# Substitutions in a nanobody against a Campylobacter ArsR family transcriptional regulator

Target sequence: MEAILRAFLGKKYDIMKVLAENAGENGICLLTIAQVCELAKASKPTVIACFKELESKGVLKRLSNGCYEIVKYKS

Starting nanobody: EVQLVESGGGLVQTGDSLRLSCAASGSTFSIYIMAWFRQAPGKQRELVARVIDDEPPYYADFAKVRFTISRDTAKQTVYLQMSSLRPEDTAVYYCAVGTPSGLYWGQGTQVTVSS

Here is the predicted structure of the unmutated complex.
Amino acid sequence: MEAILRAFLGKKYDIMKVLAENAGENGICLLTIAQVCELAKASKPTVIACFKELESKGVLKRLSNGCYEIVKYKS
Amino acid sequence: EVQLVESGGGLVQTGDSLRLSCAASGSTFSIYIMAWFRQAPGKQRELVARVIDDEPPYYADFAKVRFTISRDTAKQTVYLQMSSLRPEDTAVYYCAVGTPSGLYWGQGTQVTVSS
């Protein structure tokens, strides 16, 4: 499963995994872009583009710089 | 492992001021974000304010004028100074910190503002 998802999603998979693993019960993440880059082994432009796509799809809500919410996250 | 202890909540009257404190202990070396959230009965937990390193603090719109967040990095403590309190500020206030190992929450402190 993981290998198929990574093959399809590329770096998006790694970034989404970082968000999911660092989210609290309410879906709240306290992560800077720099930390996501480090954890996902992805470039800053790649992470920013991924975040913008997730926001445009309504999956991720930016509360502020460094504070994000995964919408309708189930623990 | 980071432990958070909030204090300073209580019952106050409309117009009063209150200062919340959140002391972090344990492996606090790598705390890079400290924040206050609040949750009123029946509502979702919402961001109040947060600090990141040397960046200017961020405040939610309802907090911009009346609340001030600050941190003492030597004590690894974050404060929320609340002024001109209103009944709608009644909530459990939660401290949260971001570290490389994850997000940590305090147990919350109740703030009740009566008319």
């Amino acid at each position: 499963m993981e290998a198929i998802l990574r093959a399809f999603l590329g770096k998006k998979y790694d970034i989404m995994k970082v968000l999911a693993e660092n989210a609290g019960e309410n879906g709240i993440c306290l992560l800077t872009i720099a930390q996501v880059c480090e954890l996902a082994k992805a470039s800053k432009p790649t992470v920013i583009a991924c975040f913008k796509e997730l926001e445009s799809k309504g999956v991720l809500k930016r509360l502020s710089n460094g504070c994000y919410e995964i919408v309708k996250y189930k623990s | 492992e980071v432990q958070l202890v909030e204090s300073g909540g209580g019952l106050v009257q409309t117009g009063d001021s209150l200062r919340l404190s959140c002391a972090a202990s344990g492996s606090t070396f790598s705390i890079y974000i400290m924040a206050w959230f609040r949750q009123a009965p029946g509502k979702q937990r919402e961001l109040v304010a947060r600090v990141i390193d040397d960046e200017p603090p961020y405040y939610a719109d309802f907090a911009k004028v009346r609340f001030t967040i600050s941190r003492d990095t030597a004590k690894q403590t974050v404060y929320l100074q609340m002024s001109s309190l209103r009944p709608e500020d009644t909530a459990v206030y939660y401290c949260a910190v971001g570290t490389p190992s994850g997000l940590y929450w305090g147990q919350g402190t109740q703030v009740t503002v009566s008319s």

Numbering is sequential along each chain, not by an antibody scheme. All structures and outcomes are computed, and none is measured by experiment.

The target site centres on two strand segments, Ile28 to Leu30 and Leu63, Ser64 and Cys67. Target loops add Leu31, Thr32, Asn65 and Gly66, while helices carry Asn22, Gln35 and Glu38.

In the starting binder, CDR1 sets Ile33 against target Leu30, Leu31, Thr32 and Gly66, with Tyr32 alongside. CDR2 hydrogen-bonds through Arg50, Glu55 and Tyr58 to the target stretch from Leu63 to Asn65. Leu103 of CDR3 and framework Phe37, Leu47 and Trp105 cover hydrophobic side chains on the strands. Each round modifies the working design, the best binder so far, and is compared with it.

## Round 1: Met34→Ile

The Met34→Ile variant is predicted to bring no gain and no loss. Neither side chain at this CDR1 position holds a contact with the target. Nearby, binder Tyr32 loses its hydrogen bond to the backbone of target Leu30 at no evident cost. The working design keeps Met34.

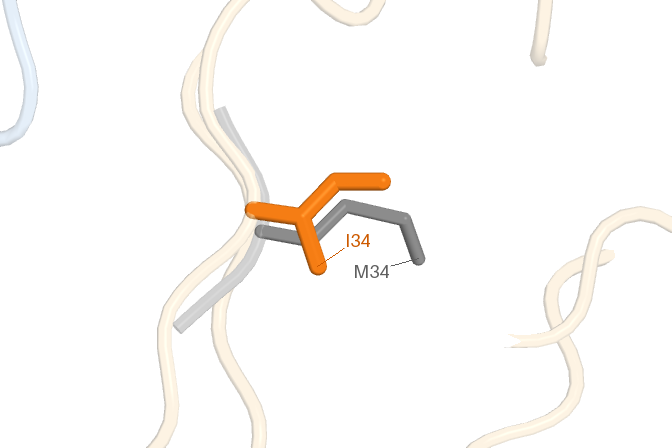
Met34→Ile, with the old side chain gray and the new one orange; target residues, blue in close-ups, are too distant to appear here. Dashes in these pictures mark polar contacts in a single prediction; a bond that most other predictions lack is treated as absent in the text.

## Round 2: Pro100→Ile + Gly102→Pro

Predicted affinity for Pro100→Ile + Gly102→Pro: compromised. In CDR3, Pro100 has no lasting contact and Gly102 only grazes target Asn22. The variant cannot be placed reliably on the target and is dropped. Relocating a rigid proline may distort the loop, though neither substitution is tested alone.

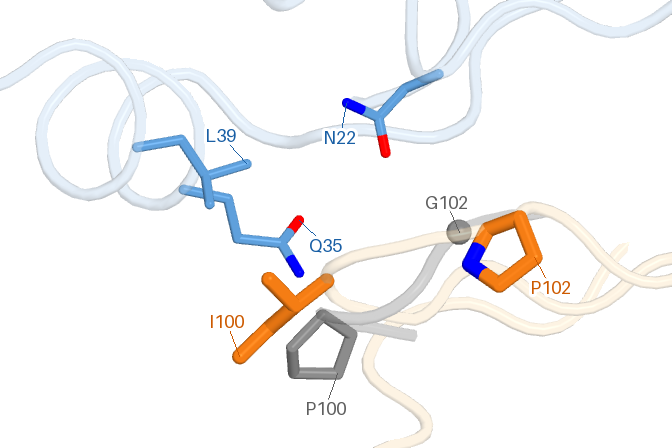
Pro100→Ile + Gly102→Pro near target Asn22, Gln35 and Leu39.

## Round 3: Ile33→Phe + Ala96→Leu

Swapping in Ile33→Phe + Ala96→Leu is expected to leave a much weaker binder. Binder Ile33 nestles between target Leu30 to Thr32 and Gly66, while Ala96, at the base of CDR3, just reaches target Leu30. With both enlarged, no dependable binding arrangement emerges. Crowding at either position could be responsible, and the pair is discarded.

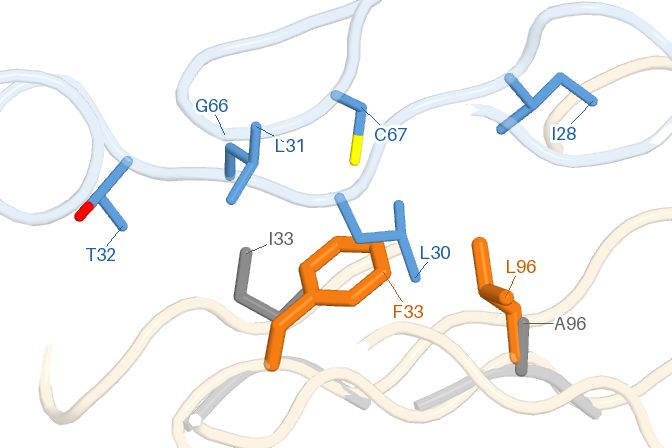
Ile33→Phe + Ala96→Leu laid onto the earlier pose, with target Ile28, Leu30, Thr32 and Gly66.

## Round 4: Ile33→Asp

When Ile33→Asp is introduced, the modelled complex is far weaker. Its geometry also becomes uncertain. Aspartate would put a charge where isoleucine covers target Leu30 and its neighbours, and burying an unpaired carboxylate is probably costly. The binder keeps Ile33.

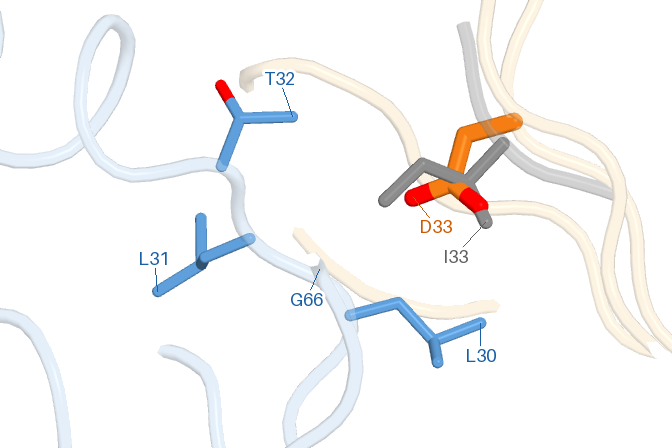
Ile33→Asp laid onto the earlier pose, with target Leu30, Leu31, Thr32 and Gly66.

## Round 5: Ile33→Leu

The Ile33→Leu variant is predicted to bind much less strongly. It too lacks a reliable placement and is dropped. Leucine matches isoleucine in size and hydrophobicity but branches one carbon farther from the backbone. Together with the aspartate result, this suggests that the surface around target Leu30 and Gly66 selects for shape as well as nonpolar character.

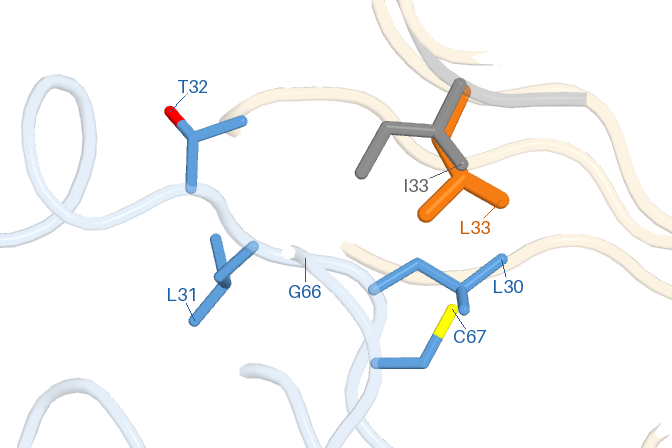
Ile33→Leu laid onto the earlier pose, with target Leu30, Leu31, Thr32, Gly66 and Cys67.

## Round 6: Tyr58→Asp

The Tyr58→Asp variant is one to drop, with far worse predicted binding. Tyr58 of CDR2 lies against target Ser64 and hydrogen-bonds to the backbone of target Leu63. The variant yields no trustworthy contacts, but a short carboxylate seems unable to replace either the ring's surface or the hydroxyl's reach.

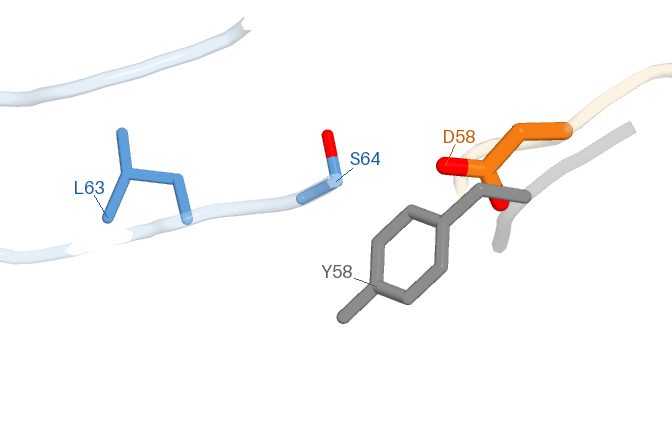
Tyr58→Asp beside target Leu63 and Ser64.

## Round 7: Pro100→Arg

Predicted affinity for Pro100→Arg: improved. Neither residue makes a persistent target contact at this stage, and binder Tyr32 loses its hydrogen bond to target Leu30, so the contacts do not explain the gain. A freer CDR3 backbone or the added positive charge may help. Arg100 enters the working design.

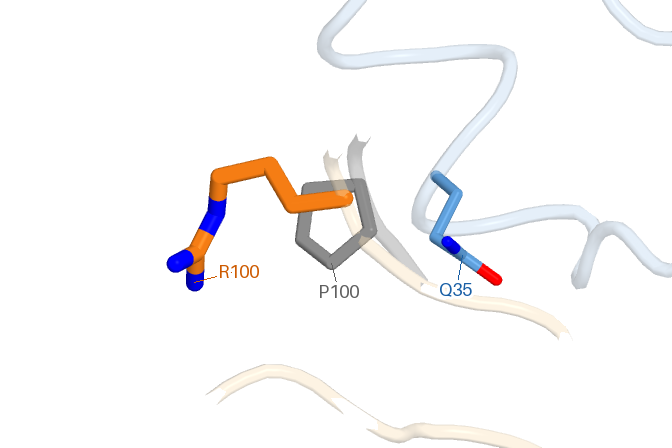
Pro100→Arg near target Gln35.

## Round 8: Tyr32→Phe + Leu103→Gln

Swapping in Tyr32→Phe + Leu103→Gln is expected to give a stronger binder. Binder Phe32 rests on target Gln35 as the tyrosine does. In CDR3, leucine's nonpolar contact with target Ile28 and Leu30 gives way to hydrogen bonds from glutamine to the backbones of target Asn22 and Ile28. An amide suits such exposed backbone groups, although this round alone cannot divide the credit. Both substitutions are carried forward.

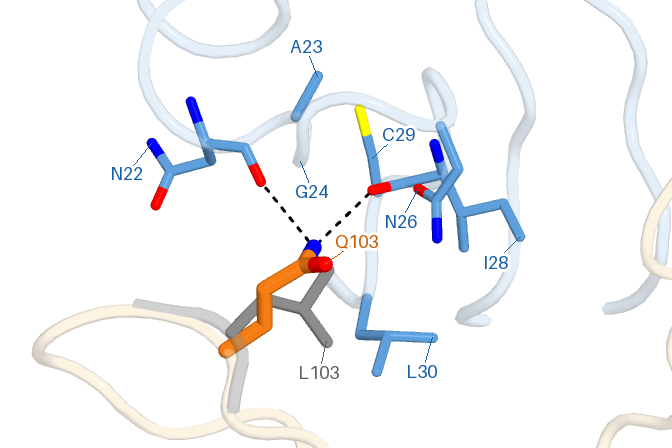
Leu103→Gln among target Asn22, Ile28, Cys29 and Leu30.

## Round 9: Phe29→Ser + Gln103→Asn

When Phe29→Ser + Gln103→Asn is introduced, the modelled complex is about as tight as before. Binder position 29 stays off the interface. The shorter Asn103 gives up glutamine's hydrogen bonds but touches target Leu30 and bonds to its backbone, which may compensate. The working design retains Phe29 and Gln103.

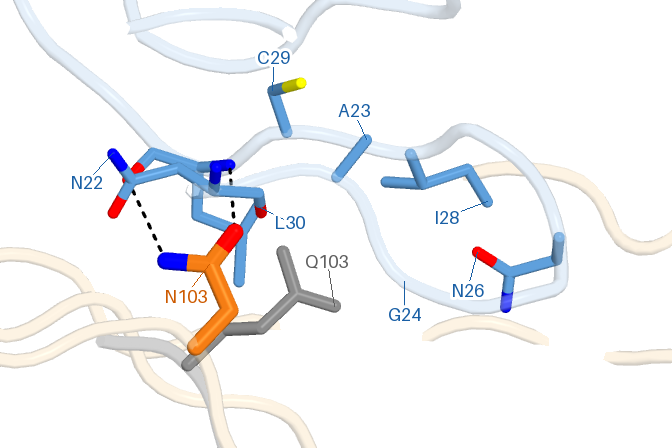
Gln103→Asn among target Asn22, Ile28, Cys29 and Leu30.

## Round 10: Gly98→Pro + Gly102→Pro

The Gly98→Pro + Gly102→Pro variant is predicted to bind far less strongly. These CDR3 glycines only brush target Leu30 and Asn22, respectively, yet the variant finds no convincing position on the target. Glycine allows backbone angles that proline forbids, so the loop may lose a shape it needs. Both glycines stay.

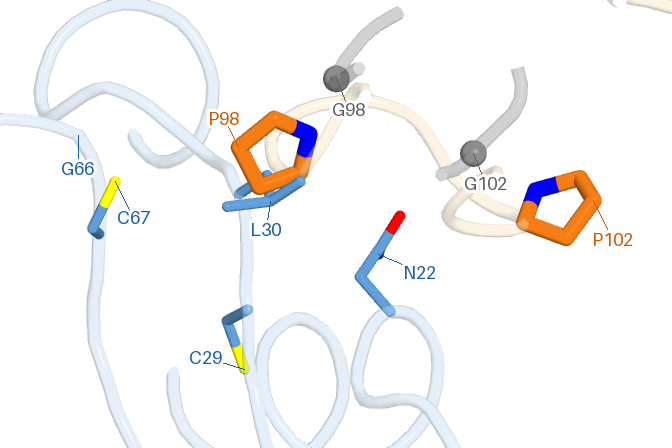
Gly98→Pro + Gly102→Pro laid onto the earlier pose, with target Asn22, Cys29 and Leu30.

## Round 11: Phe32→Tyr + Ile33→Ser

The Phe32→Tyr + Ile33→Ser variant is a discard, computed to bind far worse. Binder Tyr32 adds hydrogen bonds to target Gln35 and the target Leu30 backbone, and binder Arg50 and Gln103 also gain contacts. Ser33, however, keeps only a faint touch on target Leu30 in place of isoleucine's broad packing. Given rounds 4 and 5, that loss is the likelier cause, and the extra hydrogen bonds do not rescue the pair.

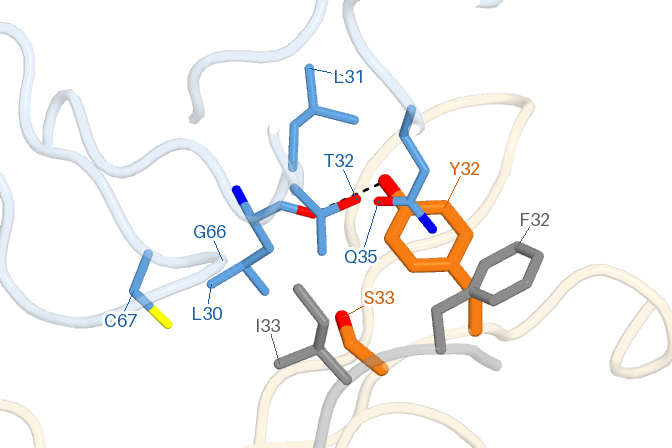
Phe32→Tyr + Ile33→Ser with target Leu30, Thr32, Gln35 and Gly66.

## Round 12: Ile52→Val + Glu55→Asp

Predicted affinity for Ile52→Val + Glu55→Asp: compromised. Each CDR2 side chain loses a carbon. Val52 still skims target Thr32 and Asn65 but no longer reaches Gly66, while binder Asp55 lacks glutamate's hydrogen bond to target Asn65. Insufficient reach is a plausible reason, and neither substitution is kept.

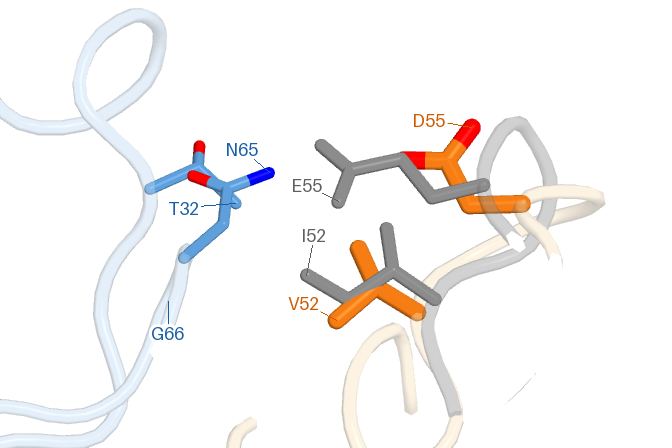
Ile52→Val + Glu55→Asp beside target Thr32, Asn65 and Gly66.

## Round 13: Ala96→Val

Swapping in Ala96→Val is expected to leave an about equally good binder. Valine sits against target Leu30, which alanine hardly reaches, and binder Phe32 joins it there. Meanwhile, binder Phe37 trades target Leu30 for Leu63, and binder Ile33 loses target Leu31. Packing appears to be redistributed without net benefit, so the working design keeps Ala96.

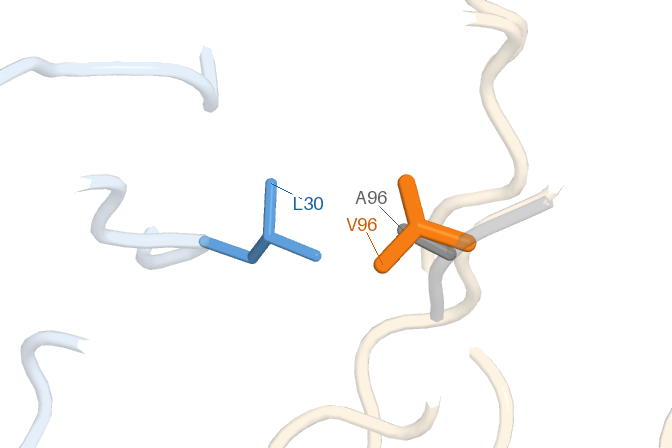
Ala96→Val beside target Leu30.

## Round 14: Gln103→Leu

When Gln103→Leu is introduced, the modelled complex is weaker. Leucine restores packing against target Ile28 and Leu30 but forfeits the hydrogen bonds to the target backbone at Asn22 and Ile28. This reversal isolates one half of round 8 and supports the idea that polar pairing is worth more here than hydrophobic cover. Gln103 stays.

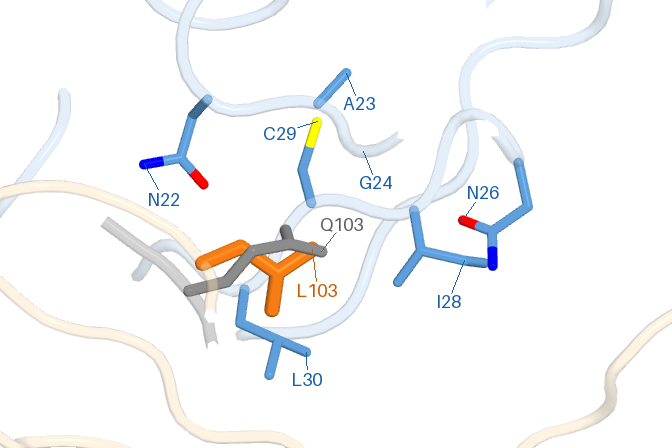
Gln103→Leu among target Asn22, Ile28, Cys29 and Leu30.

## Round 15: Gly98→Asn + Gln103→Phe

The Gly98→Asn + Gln103→Phe variant is predicted to bind much less strongly. No reliable complex emerges, and the pair is dropped. Phenylalanine cannot reproduce the amide's hydrogen bonds, and a side chain at binder position 98 may crowd target Leu30. Either or both could account for the loss.

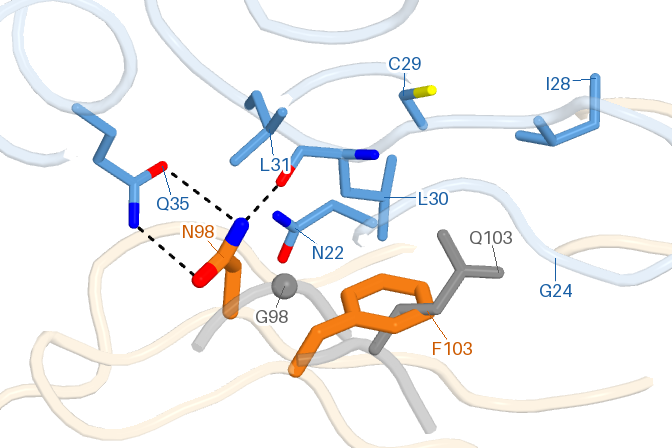
Gly98→Asn + Gln103→Phe with target Asn22, Ile28, Leu30 and Gln35.

## Round 16: Tyr58→Phe + Ala96→Ile

The Tyr58→Phe + Ala96→Ile variant is one to drop, with worse predicted binding. Binder Phe58 still lies on target Ser64 but has no hydroxyl for the target Leu63 backbone. Binder Ile96 meets target Leu30 and shifts neighbouring contacts just as the neutral valine does. That points toward the lost hydrogen bond, although isoleucine's extra bulk may contribute.

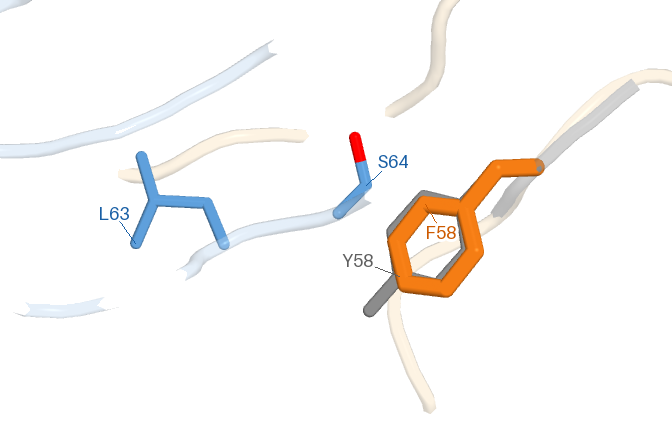
Tyr58→Phe beside target Leu63 and Ser64.

## Round 17: Phe32→Ile + Gly98→Phe

Predicted affinity for Phe32→Ile + Gly98→Phe: severely compromised. In the working design, Phe32 leans on target Gln35 and Gly98 lightly meets target Leu30. The variant's placement is too uncertain to read new contacts. A ring may not fit where glycine sits, but the two effects are not separated. Neither substitution is adopted in this round.

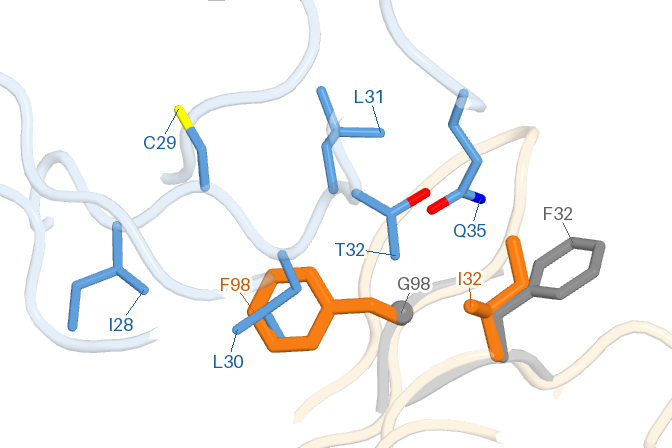
Phe32→Ile + Gly98→Phe laid onto the earlier pose, with target Ile28, Leu30, Leu31 and Gln35.

## Round 18: Ile52→His

Swapping in Ile52→His is expected to leave a weaker binder. Histidine presses more fully on target Asn65, but binder Ile33 loses its packing with target Leu30 and Leu31. Binder Gln103 also switches a backbone hydrogen bond from target Asn22 to Leu30. The ring seems to gain local contact by unsettling the central fit, so the binder keeps Ile52.

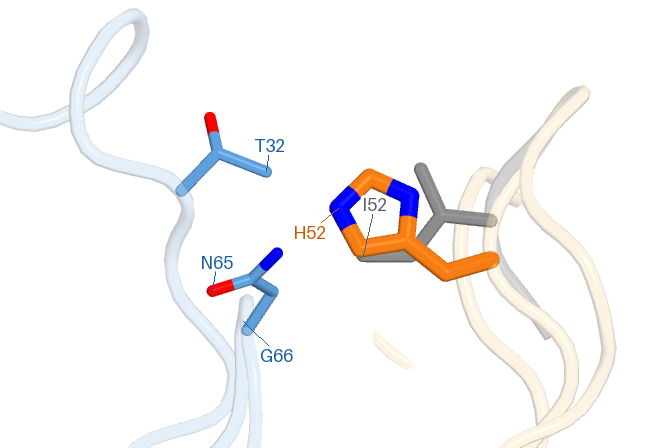
Ile52→His beside target Thr32, Asn65 and Gly66.

## Round 19: Phe32→Ile + Asp53→Pro

When Phe32→Ile + Asp53→Pro is introduced, the modelled complex is tighter. Binder Ile32 maintains the contact with target Gln35, and CDR2 position 53 has no stable contact before or after, so these contacts leave the gain unexplained. Proline may steady the loop, but neither substitution is isolated. Both are carried forward. Since Ile32 is tolerated here, Gly98→Phe becomes the likelier problem in round 17.

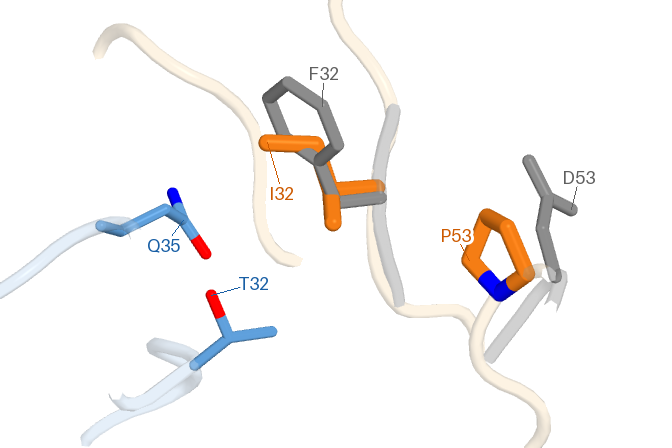
Phe32→Ile + Asp53→Pro near target Thr32 and Gln35.

## The final design

Best sequence overall: EVQLVESGGGLVQTGDSLRLSCAASGSTFSIIIMAWFRQAPGKQRELVARVIPDEPPYYADFAKVRFTISRDTAKQTVYLQMSSLRPEDTAVYYCAVGTRSGQYWGQGTQVTVSS

It carries Tyr32→Ile + Asp53→Pro + Pro100→Arg + Leu103→Gln and is predicted to bind far better than the start, with moderate confidence in the interface. In this model, binder Arg100 forms a salt bridge with target Glu38, a possible reason for the gain in round 7. The backbone of binder Thr99 hydrogen-bonds to target Gln35, while the bond from binder Glu55 to target Asn65 no longer appears.

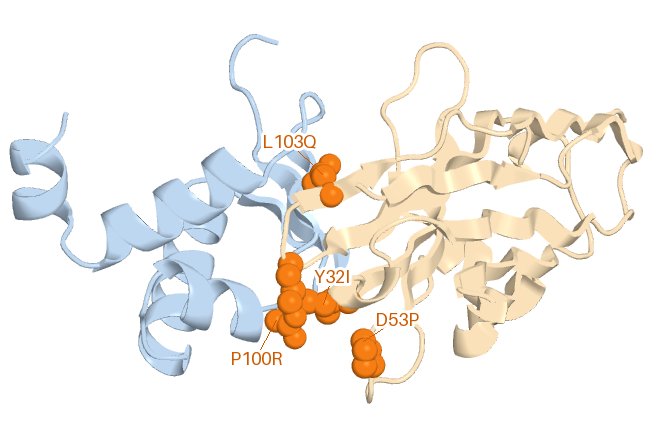
The final complex, with the target pale blue, the binder pale orange and side chains that differ from the start as orange spheres.

## What this target wants from a binder

The predictions favor a closely fitted hydrophobic centre bordered by hydrogen bonds to the target backbone. The clearest preference is for isoleucine at binder position 33, against target Leu30 to Thr32 and Gly66. Framework Phe37, Leu47 and Trp105 and CDR2 Arg50 also carry the interface, though alternatives to them are untested.

At the border, the models favor Tyr58 with its hydroxyl and an amide at binder position 103, either glutamine or possibly asparagine. Arginine is preferred to proline at binder position 100, near target Glu38. Binder position 32 accepts aromatic or branched side chains against target Gln35, with isoleucine faring best when paired with Pro53.

On the binder, the predictions argue against replacing Ile33 even with leucine, putting aspartate at 58 or histidine at 52, and shortening residues 52 and 55 together. Added bulk at 96 brings no computed benefit. Gly98 and Gly102 are best left alone, since every variant that replaces them fares worse, although each also carries a second substitution.